# Design review: a minibinder for a fibronectin type-III domain-containing protein

The target is a fibronectin type-III domain-containing protein from Gammaproteobacteria.

Target sequence: MEGPPLLSIIAGTTYGFDVSWTTGDDSNPYVKLFGCTAVFVIRSINGEVLVRGTTESGHITIIEHQQQSDALDIKVTHDQTQDHQPRAWENASYEVRVTFPSGDPYSILRGPAVLIKGAVDD

Starting binder: SNVFRPASPDNLRAQRAEELVRETAVELGLGDSVRKIVKLEDDDGGVAVETKIPVPDGITTIFVKIDEHGNIDVFVMRRH

Structure prediction before any mutation:
């Protein structure tokens, strides 16, 4: 059974993805992110923060476009996961939240996250 | 699939969301690559659907939400 987008991260590696957002407003469908901030968090089932990245920390970059929606380029750096164990990520989930200049926050994506141990360097 | 289904607001939203997934895939040049569109559970009282399309550099996911008020959000997620 498929669910929300899964993030499957190999511990100690760089993991990147981007997200673009388009609305159904026919007159202005492209979401522009100029002036926004964003937060990406992975939490354990107990609410502990396993990974946190923000526009301010440089882990999230806003990519502006003409003639299409802007995007969030989200990067989980190797140091954020290198000492983590897969068991600590049991039933972990992530959330991406954008805050607009007005102060209005939007939770745009939520889903499951898993950590995998790589074969290189334990 | 074999039972008469009335056109409820939720069914119409699901049809619209699936249409948006396919339209978005066409705009990305991936229209022929859509194989399966999956309805997701939505804890906000609306509809959410997605498709995952294998591409040379990974997986492109198109995810569409339509809330109970008819507001539409389309997300394209690309692993890199």
């Amino acid at each position: 059974m498929e669910g929300p987008p899964l993030l499957s991260i190999i511990a100690g590696t760089t993991y990147g993805f981007d997200v673009s957002w388009t609305t159904g407003d026919d007159s202005n469908p492209y979401v522009k992110l100029f002036g926004c901030t964003a937060v990406f968090v992975i939490r354990s089932i107990n609410g502990e923060v396993l990974v946190r990245g923000t526009t301010e920390s440089g882990h999230i970059t806003i990519i502006e476009h003409q003639q299409q929606s802007d995007a969030l380029d989200i990067k989980v750096t190797h140091d954020q996961t290198q000492d983590h164990q897969p068991r600590a990520w049991e039933n972990a989930s992530y959330e991406v939240r954008v805050t607009f200049p007005s102060g209005d926050p939007y939770s745009i994506l939520r889903g499951p996250a898993v950590l995998i141990k790589g074969a290189v360097d334990d | 699939s074999n039972v008469f289904r009335p056109a409820s607001p939720d069914n119409l939203r699901a049809q619209r969301a699936e249409e948006l997934v396919r339209e978005t895939a066409v705009e990305l040049g991936l229209g022929d690559s859509v194989r399966k569109i999956v309805k997701l559970e939505d804890d906000d009282g609306g509809v959410a659907v997605e498709t995952k399309i294998p591409v040379p550099d990974g997986i492109t996911t198109i995810f569409v939400k339509i809330d109970e008020h008819g507001n539409i959000d389309v997300f394209v997620m690309r692993r890199h």

Every structure and binding verdict here comes from computation, not measurement.

## The pairing strand

Round 1 makes the edit M77F in the binder's fourth strand, where Met77 rests against target Pro5, Phe17, Val19 and Leu109. Against the target, M77F is predicted to make for a worse binder than the starting baseline. The variant has no reliable pose, but a rigid ring may fit this hydrophobic patch less well than flexible methionine.

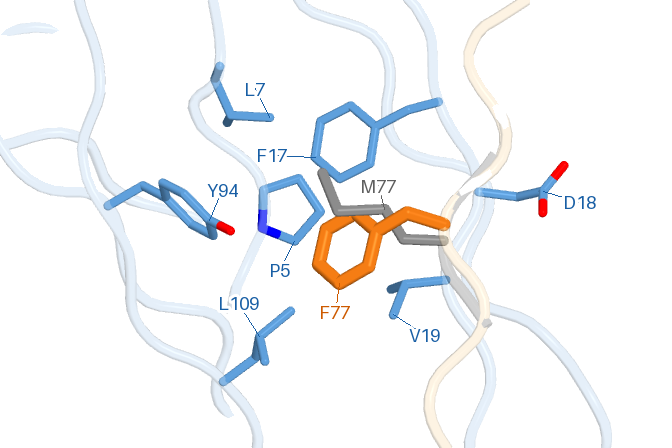
M77F, with the old side chain gray, the new one orange, and target residues including Pro5, Phe17, Val19 and Leu109 blue. Dashes in these pictures mark polar contacts in a single prediction; the text goes by what most predictions agree on, which may be fewer bonds.

Round 2 tries I72H+V76T, at residues that form backbone hydrogen bonds with target Gly24 and Ser20, respectively. Predicted affinity shows no real departure from the baseline. Both bonds survive, which may explain the tolerance, although binder Asp43 and Asp44 lose their salt bridges to target Arg110. Neither edit is kept.

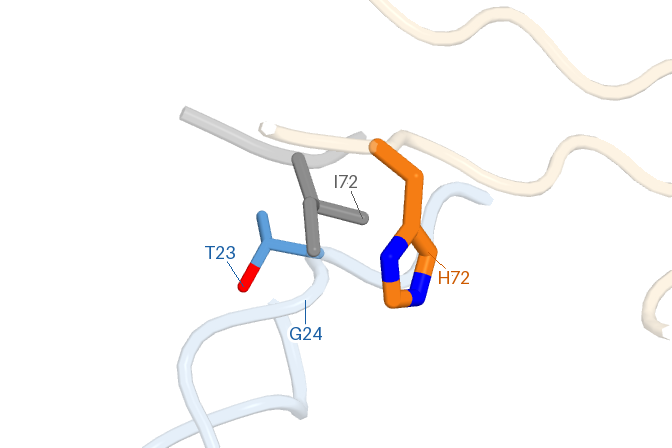
I72H beside target Thr23 and Gly24.

Round 3 tests V74Q, where the valine's backbone pairs with target Thr22. Placed in the baseline, the edit shifts predicted binding sharply for the worse. The complex cannot be modelled with confidence; possibly the strand needs a nonpolar, beta-branched residue here to hold its shape.

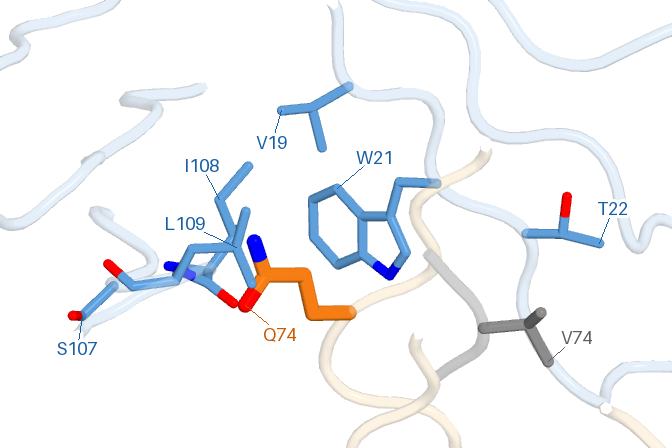
V74Q laid onto the earlier design's pose, near target Trp21, Thr22 and Ile108.

Round 4 makes I72L, replacing an isoleucine that pairs with and leans on target Gly24. The result is expected to be an essentially unchanged binder, and the baseline stands. Leucine preserves both contacts, as histidine does, suggesting that side-chain shape matters little here.

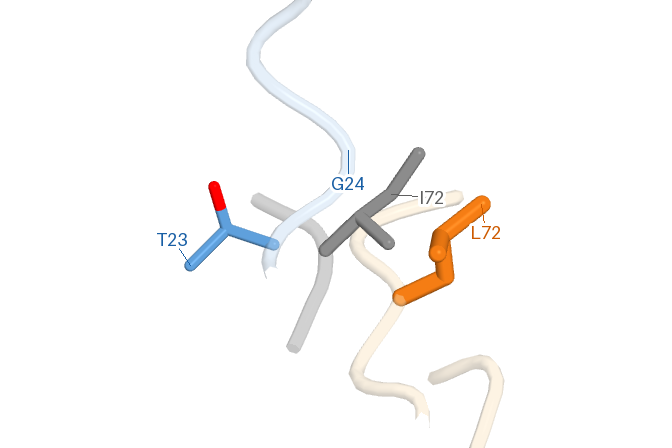
I72L next to target Thr23 and Gly24.

Round 5 applies M77Y to the methionine lying among target Pro5, Phe17, Val19 and Leu109. Computed affinity declines from the baseline. No dependable pose emerges, though the agreement with phenylalanine suggests limited room for an aromatic ring.

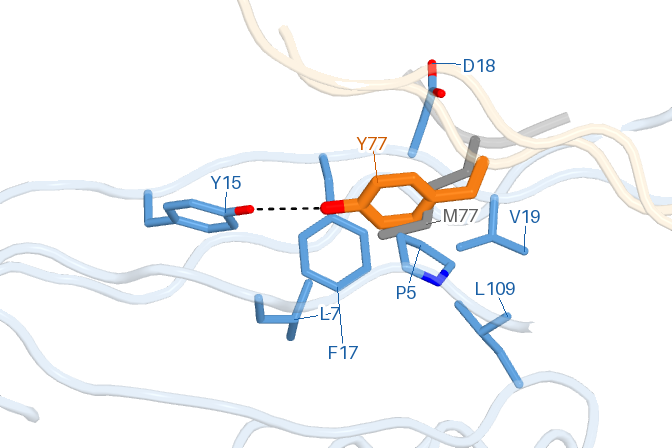
M77Y among target Pro5, Phe17, Val19 and Leu109.

Round 6 tries F75Y on a ring that contacts target Val19, Trp21 and Ile108. The edit leaves predicted binding about where it was and is not kept. Tyrosine touches target Trp21, Ile108 and Leu109 and hydrogen bonds to the Ile108 backbone. Losses elsewhere, including binder Asp73's packing against target Trp21, may offset that bond.

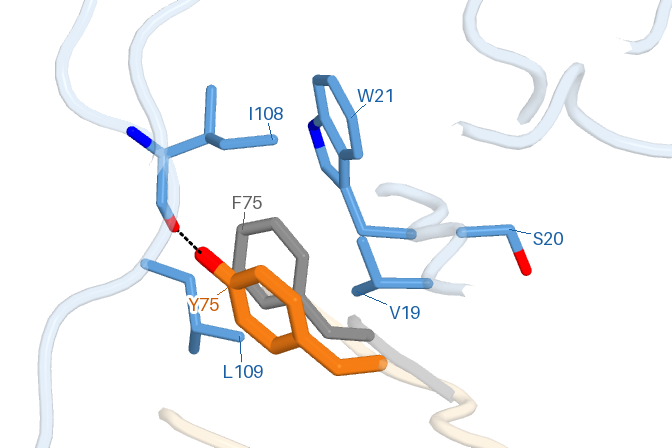
F75Y with target Val19, Trp21, Ile108 and Leu109.

Round 7 reverses a charge with R79E, where the arginine lies against target Tyr15. This makes for a far better predicted binder, which becomes the baseline. Glutamate retains the packing and adds a hydrogen bond to Tyr15, plausibly because a carboxylate is a good acceptor for the phenolic hydroxyl. Binder Thr61 also reaches target Pro5, while both salt bridges to target Arg110 disappear, suggesting they are dispensable.

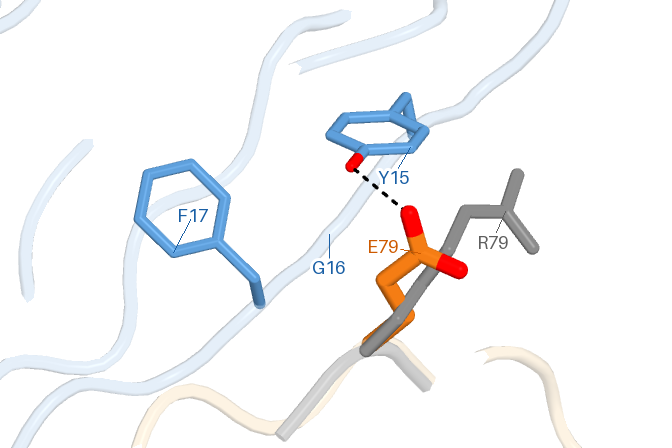
R79E beside target Tyr15, Gly16 and Phe17.

Round 8 makes D73N, altering an aspartate that hydrogen bonds to target Trp21. Predicted affinity falls below the baseline. Asparagine only grazes target Trp21, Thr22 and Thr23, perhaps because a neutral amide is a weaker acceptor for the indole NH.

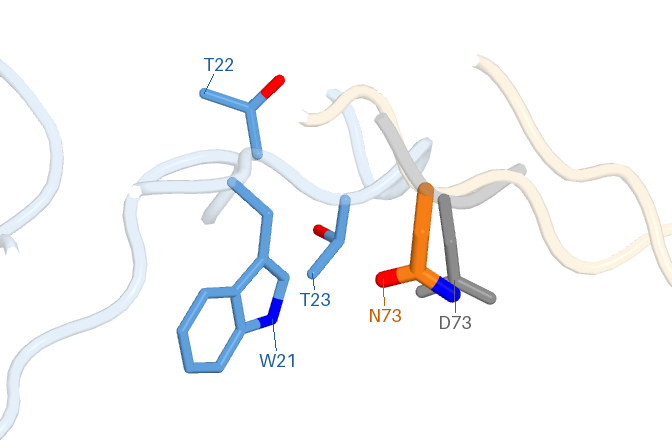
D73N near target Trp21, Thr22 and Thr23.

Round 9 tests V74N at the backbone partner of target Thr22. In the baseline, it causes a large unfavorable shift in modelled binding. The pose is uncertain, but asparagine is polar and a poor strand former, so it may disturb the pairing.

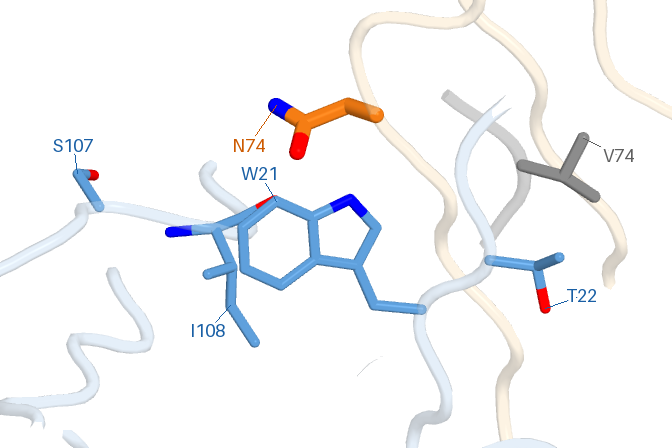
V74N laid onto the earlier design's pose, near target Trp21, Thr22, Ser107 and Ile108.

Round 10 tests V74I at the same valine opposite target Thr22. The edit is predicted to make a better binder and joins the baseline. Isoleucine keeps the backbone bond and also packs against Thr22. It probably supplies extra reach while preserving the nonpolar branching that glutamine and asparagine lack.

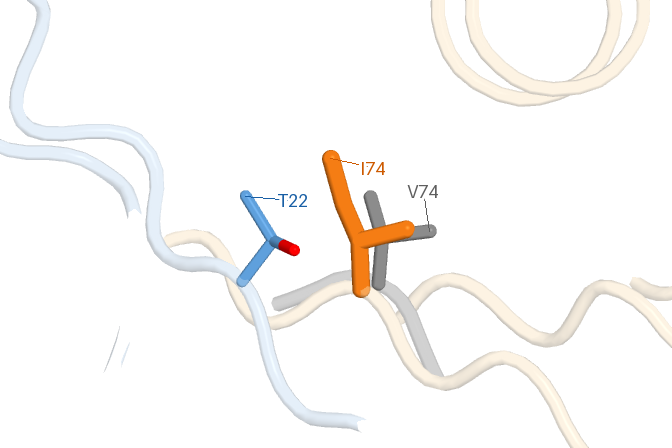
V74I opposite target Thr22.

Round 11 combines F63L+V76F. Binder Phe63, on the third strand, touches target Pro4 and Leu109, while binder Val76 pairs with target Ser20. Computed affinity drops far below the baseline. Leu63 contacts target Pro5 instead, and Phe76 keeps the backbone bond, but binder Asp73 loses its bond to target Trp21 and binder Ile74 its packing on target Thr22. The strand may be displaced, though neither edit can be singled out.

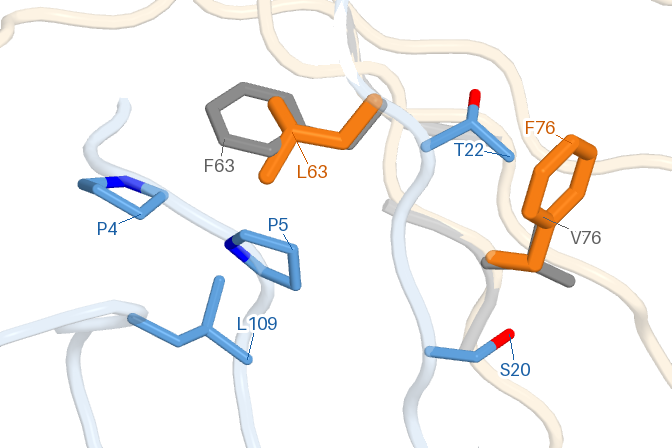
F63L+V76F with target Pro4, Pro5, Ser20, Thr22 and Leu109.

Round 12 makes D73A, where the aspartate both bonds to and rests on target Trp21. Placed in the baseline, it is expected to weaken binding greatly. Alanine merely brushes target Thr22, and binder Ile72 and Ile74 lose their packing on the target. Together with the milder D73N result, this suggests that both the carboxylate and the side chain's size contribute.

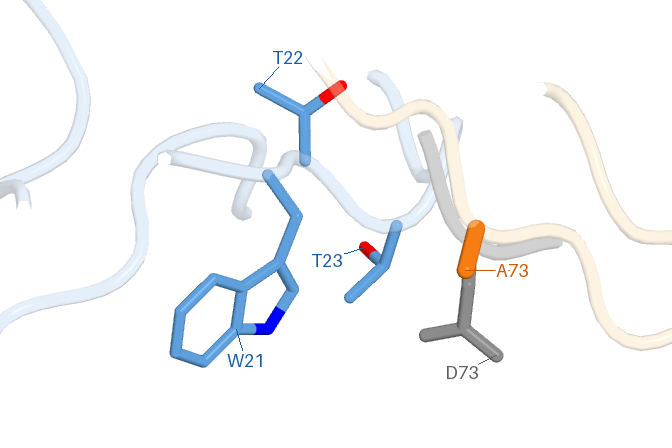
D73A beside target Trp21, Thr22 and Thr23.

Round 13 tries V76A at the residue paired with target Ser20. The prediction is a worse binder. The backbone bond remains, and small contact changes around target Gly3 do not explain the result. Since threonine is tolerated in round 2, beta branching may help steady this stretch.

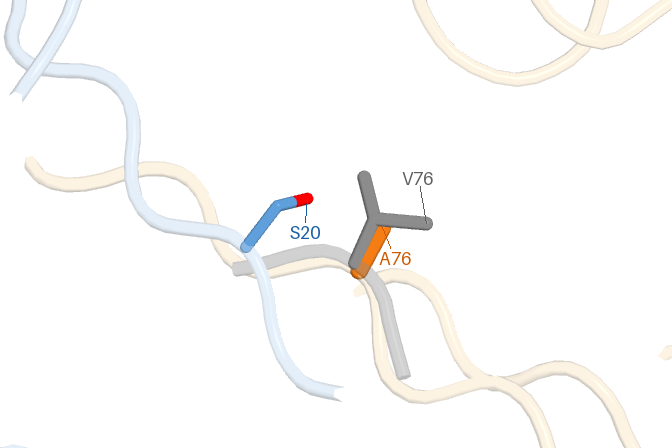
V76A opposite target Ser20.

## The wider sheet and the target's N-terminal loop

Round 14 makes E50Y on the binder's second strand, where the glutamate only skims target Gly3 and Pro5. Predicted affinity improves on the baseline, and the edit is carried forward. Tyrosine itself hardly reaches Gly3, so the benefit may be indirect: binder Lys52 gains a bond to the backbone of target Leu6, and binder Phe63 and Phe75 gain contact with target Pro5 and Leu109, respectively. Removing a negative charge near target Glu2 could also help.

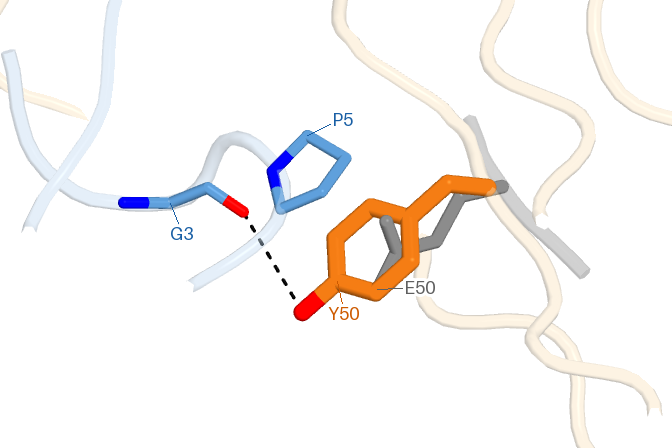
E50Y near target Gly3 and Pro5.

Round 15 combines I74E+F75N. The isoleucine sits on target Thr22, and the phenylalanine on target Val19, Trp21, Ile108 and Leu109. Together the edits shift predicted binding strongly downward. Glu74 keeps only its backbone bond, while Asn75 bonds to the backbones of target Ser20 and Ile108 but stops packing against Trp21 and Ile108. The new polar bonds seem not to repay the lost hydrophobic contact, though each edit's share is unknown.

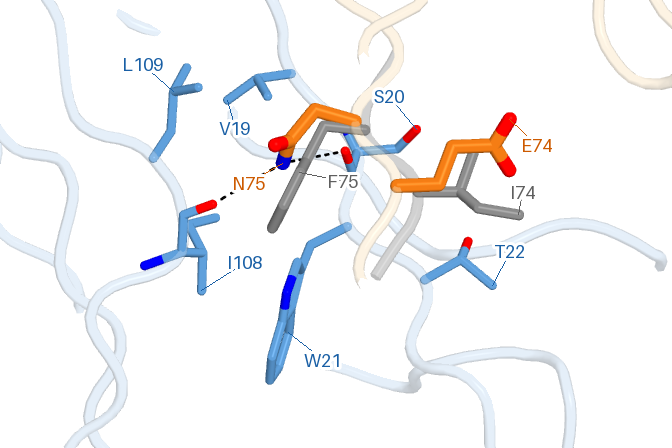
I74E+F75N with target Val19, Trp21, Thr22, Ile108 and Leu109.

Round 16 combines A48M+F63V. Binder Ala48, on the second strand, has no lasting target contact, and binder Phe63 touches target Pro4, Pro5 and Leu109. The pair makes for a better predicted binder and enters the baseline. Met48 reaches Pro4 while Val63 retains Leu109. Binder Lys36 gains a salt bridge to target Glu2, and binder Val38 and Leu40 settle against Glu2 and Pro4. Redistributing bulk may seat the target's loop more snugly, but neither edit is tested alone.

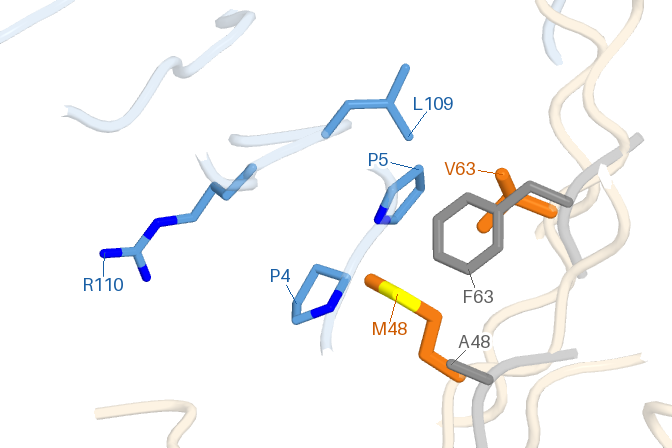
A48M+F63V near target Pro4, Pro5, Leu109 and Arg110.

Round 17 tries N2D+Y50F. Binder Asn2, in a loop, scarcely meets target Arg110; binder Tyr50 now lies along target Gly3, Pro4 and Pro5 and bonds to the Gly3 backbone. Computed affinity stays about level with the baseline, which is retained. Asp2 forms a salt bridge with Arg110, while Phe50 keeps the packing without the hydrogen bond. The effects may cancel, or both may be small.

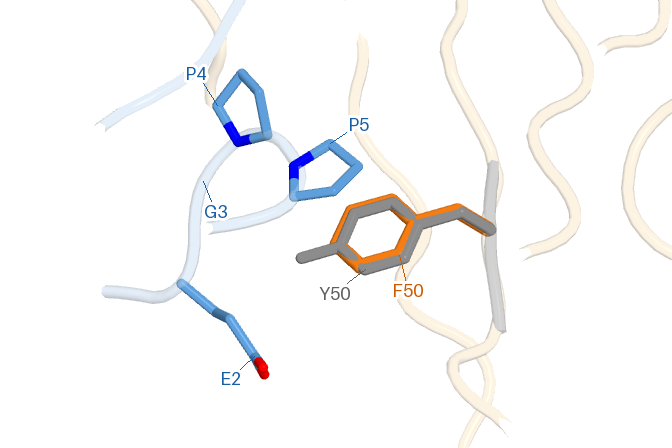
Y50F alongside target Glu2, Gly3, Pro4 and Pro5.

Round 18 makes F75R+V76I, changing the ring that covers target Val19, Trp21, Ile108 and Leu109 and the valine paired with target Ser20. In the baseline, these edits shift modelled binding very unfavorably. Ile76 keeps its pairing. Arg75 holds Trp21 and Ile108, bonding to the latter's backbone, but loses Val19 and Leu109, and binder Val63 also leaves Leu109. A charge in this hydrophobic patch is a plausible cause, although V76I may contribute.

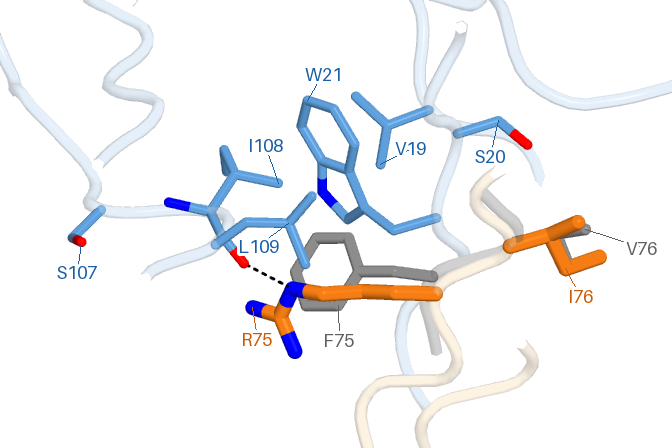
F75R+V76I with target Val19, Ser20, Trp21, Ile108 and Leu109.

## The whole interface

The best design is that of round 16. It carries A48M+E50Y+F63V+V74I+R79E and is predicted to bind far better than the start, with a confidently modelled interface.

Final binder: SNVFRPASPDNLRAQRAEELVRETAVELGLGDSVRKIVKLEDDDGGVMVYTKIPVPDGITTIVVKIDEHGNIDIFVMREH

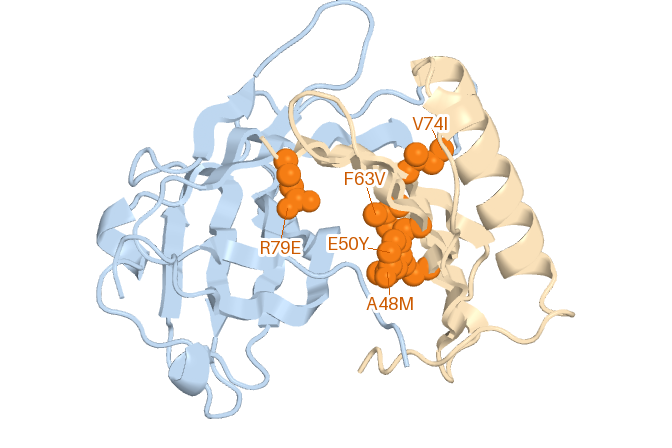
The final complex, with the target pale blue, the binder pale orange and side chains that differ from the start as orange spheres.

The predictions favor a binder strand whose positions 72, 74, 76, 78 and 80 pair through the backbone with target Gly24, Thr22, Ser20, Asp18 and Gly16. Along it, they prefer isoleucine at 74 and valine over alanine at 76, while 72 is permissive. An aromatic ring at 75 and methionine at 77 cover the hydrophobic patch around target Val19 and Leu109. Two carboxylates flank them, binder Asp73 for target Trp21 and binder Glu79 for target Tyr15, the latter giving the largest predicted gain.

Toward the target's N-terminal loop, the predictions favor an aromatic residue at binder position 50 and methionine at 48 together with valine at 63. Salt bridges to target Arg110 appear optional. The choices they disfavor in the binder are polar residues at 74, aromatic rings at 77 and loss of the aspartate at 73. On the weaker evidence of paired edits, they also argue against asparagine or arginine at 75 and phenylalanine at 76.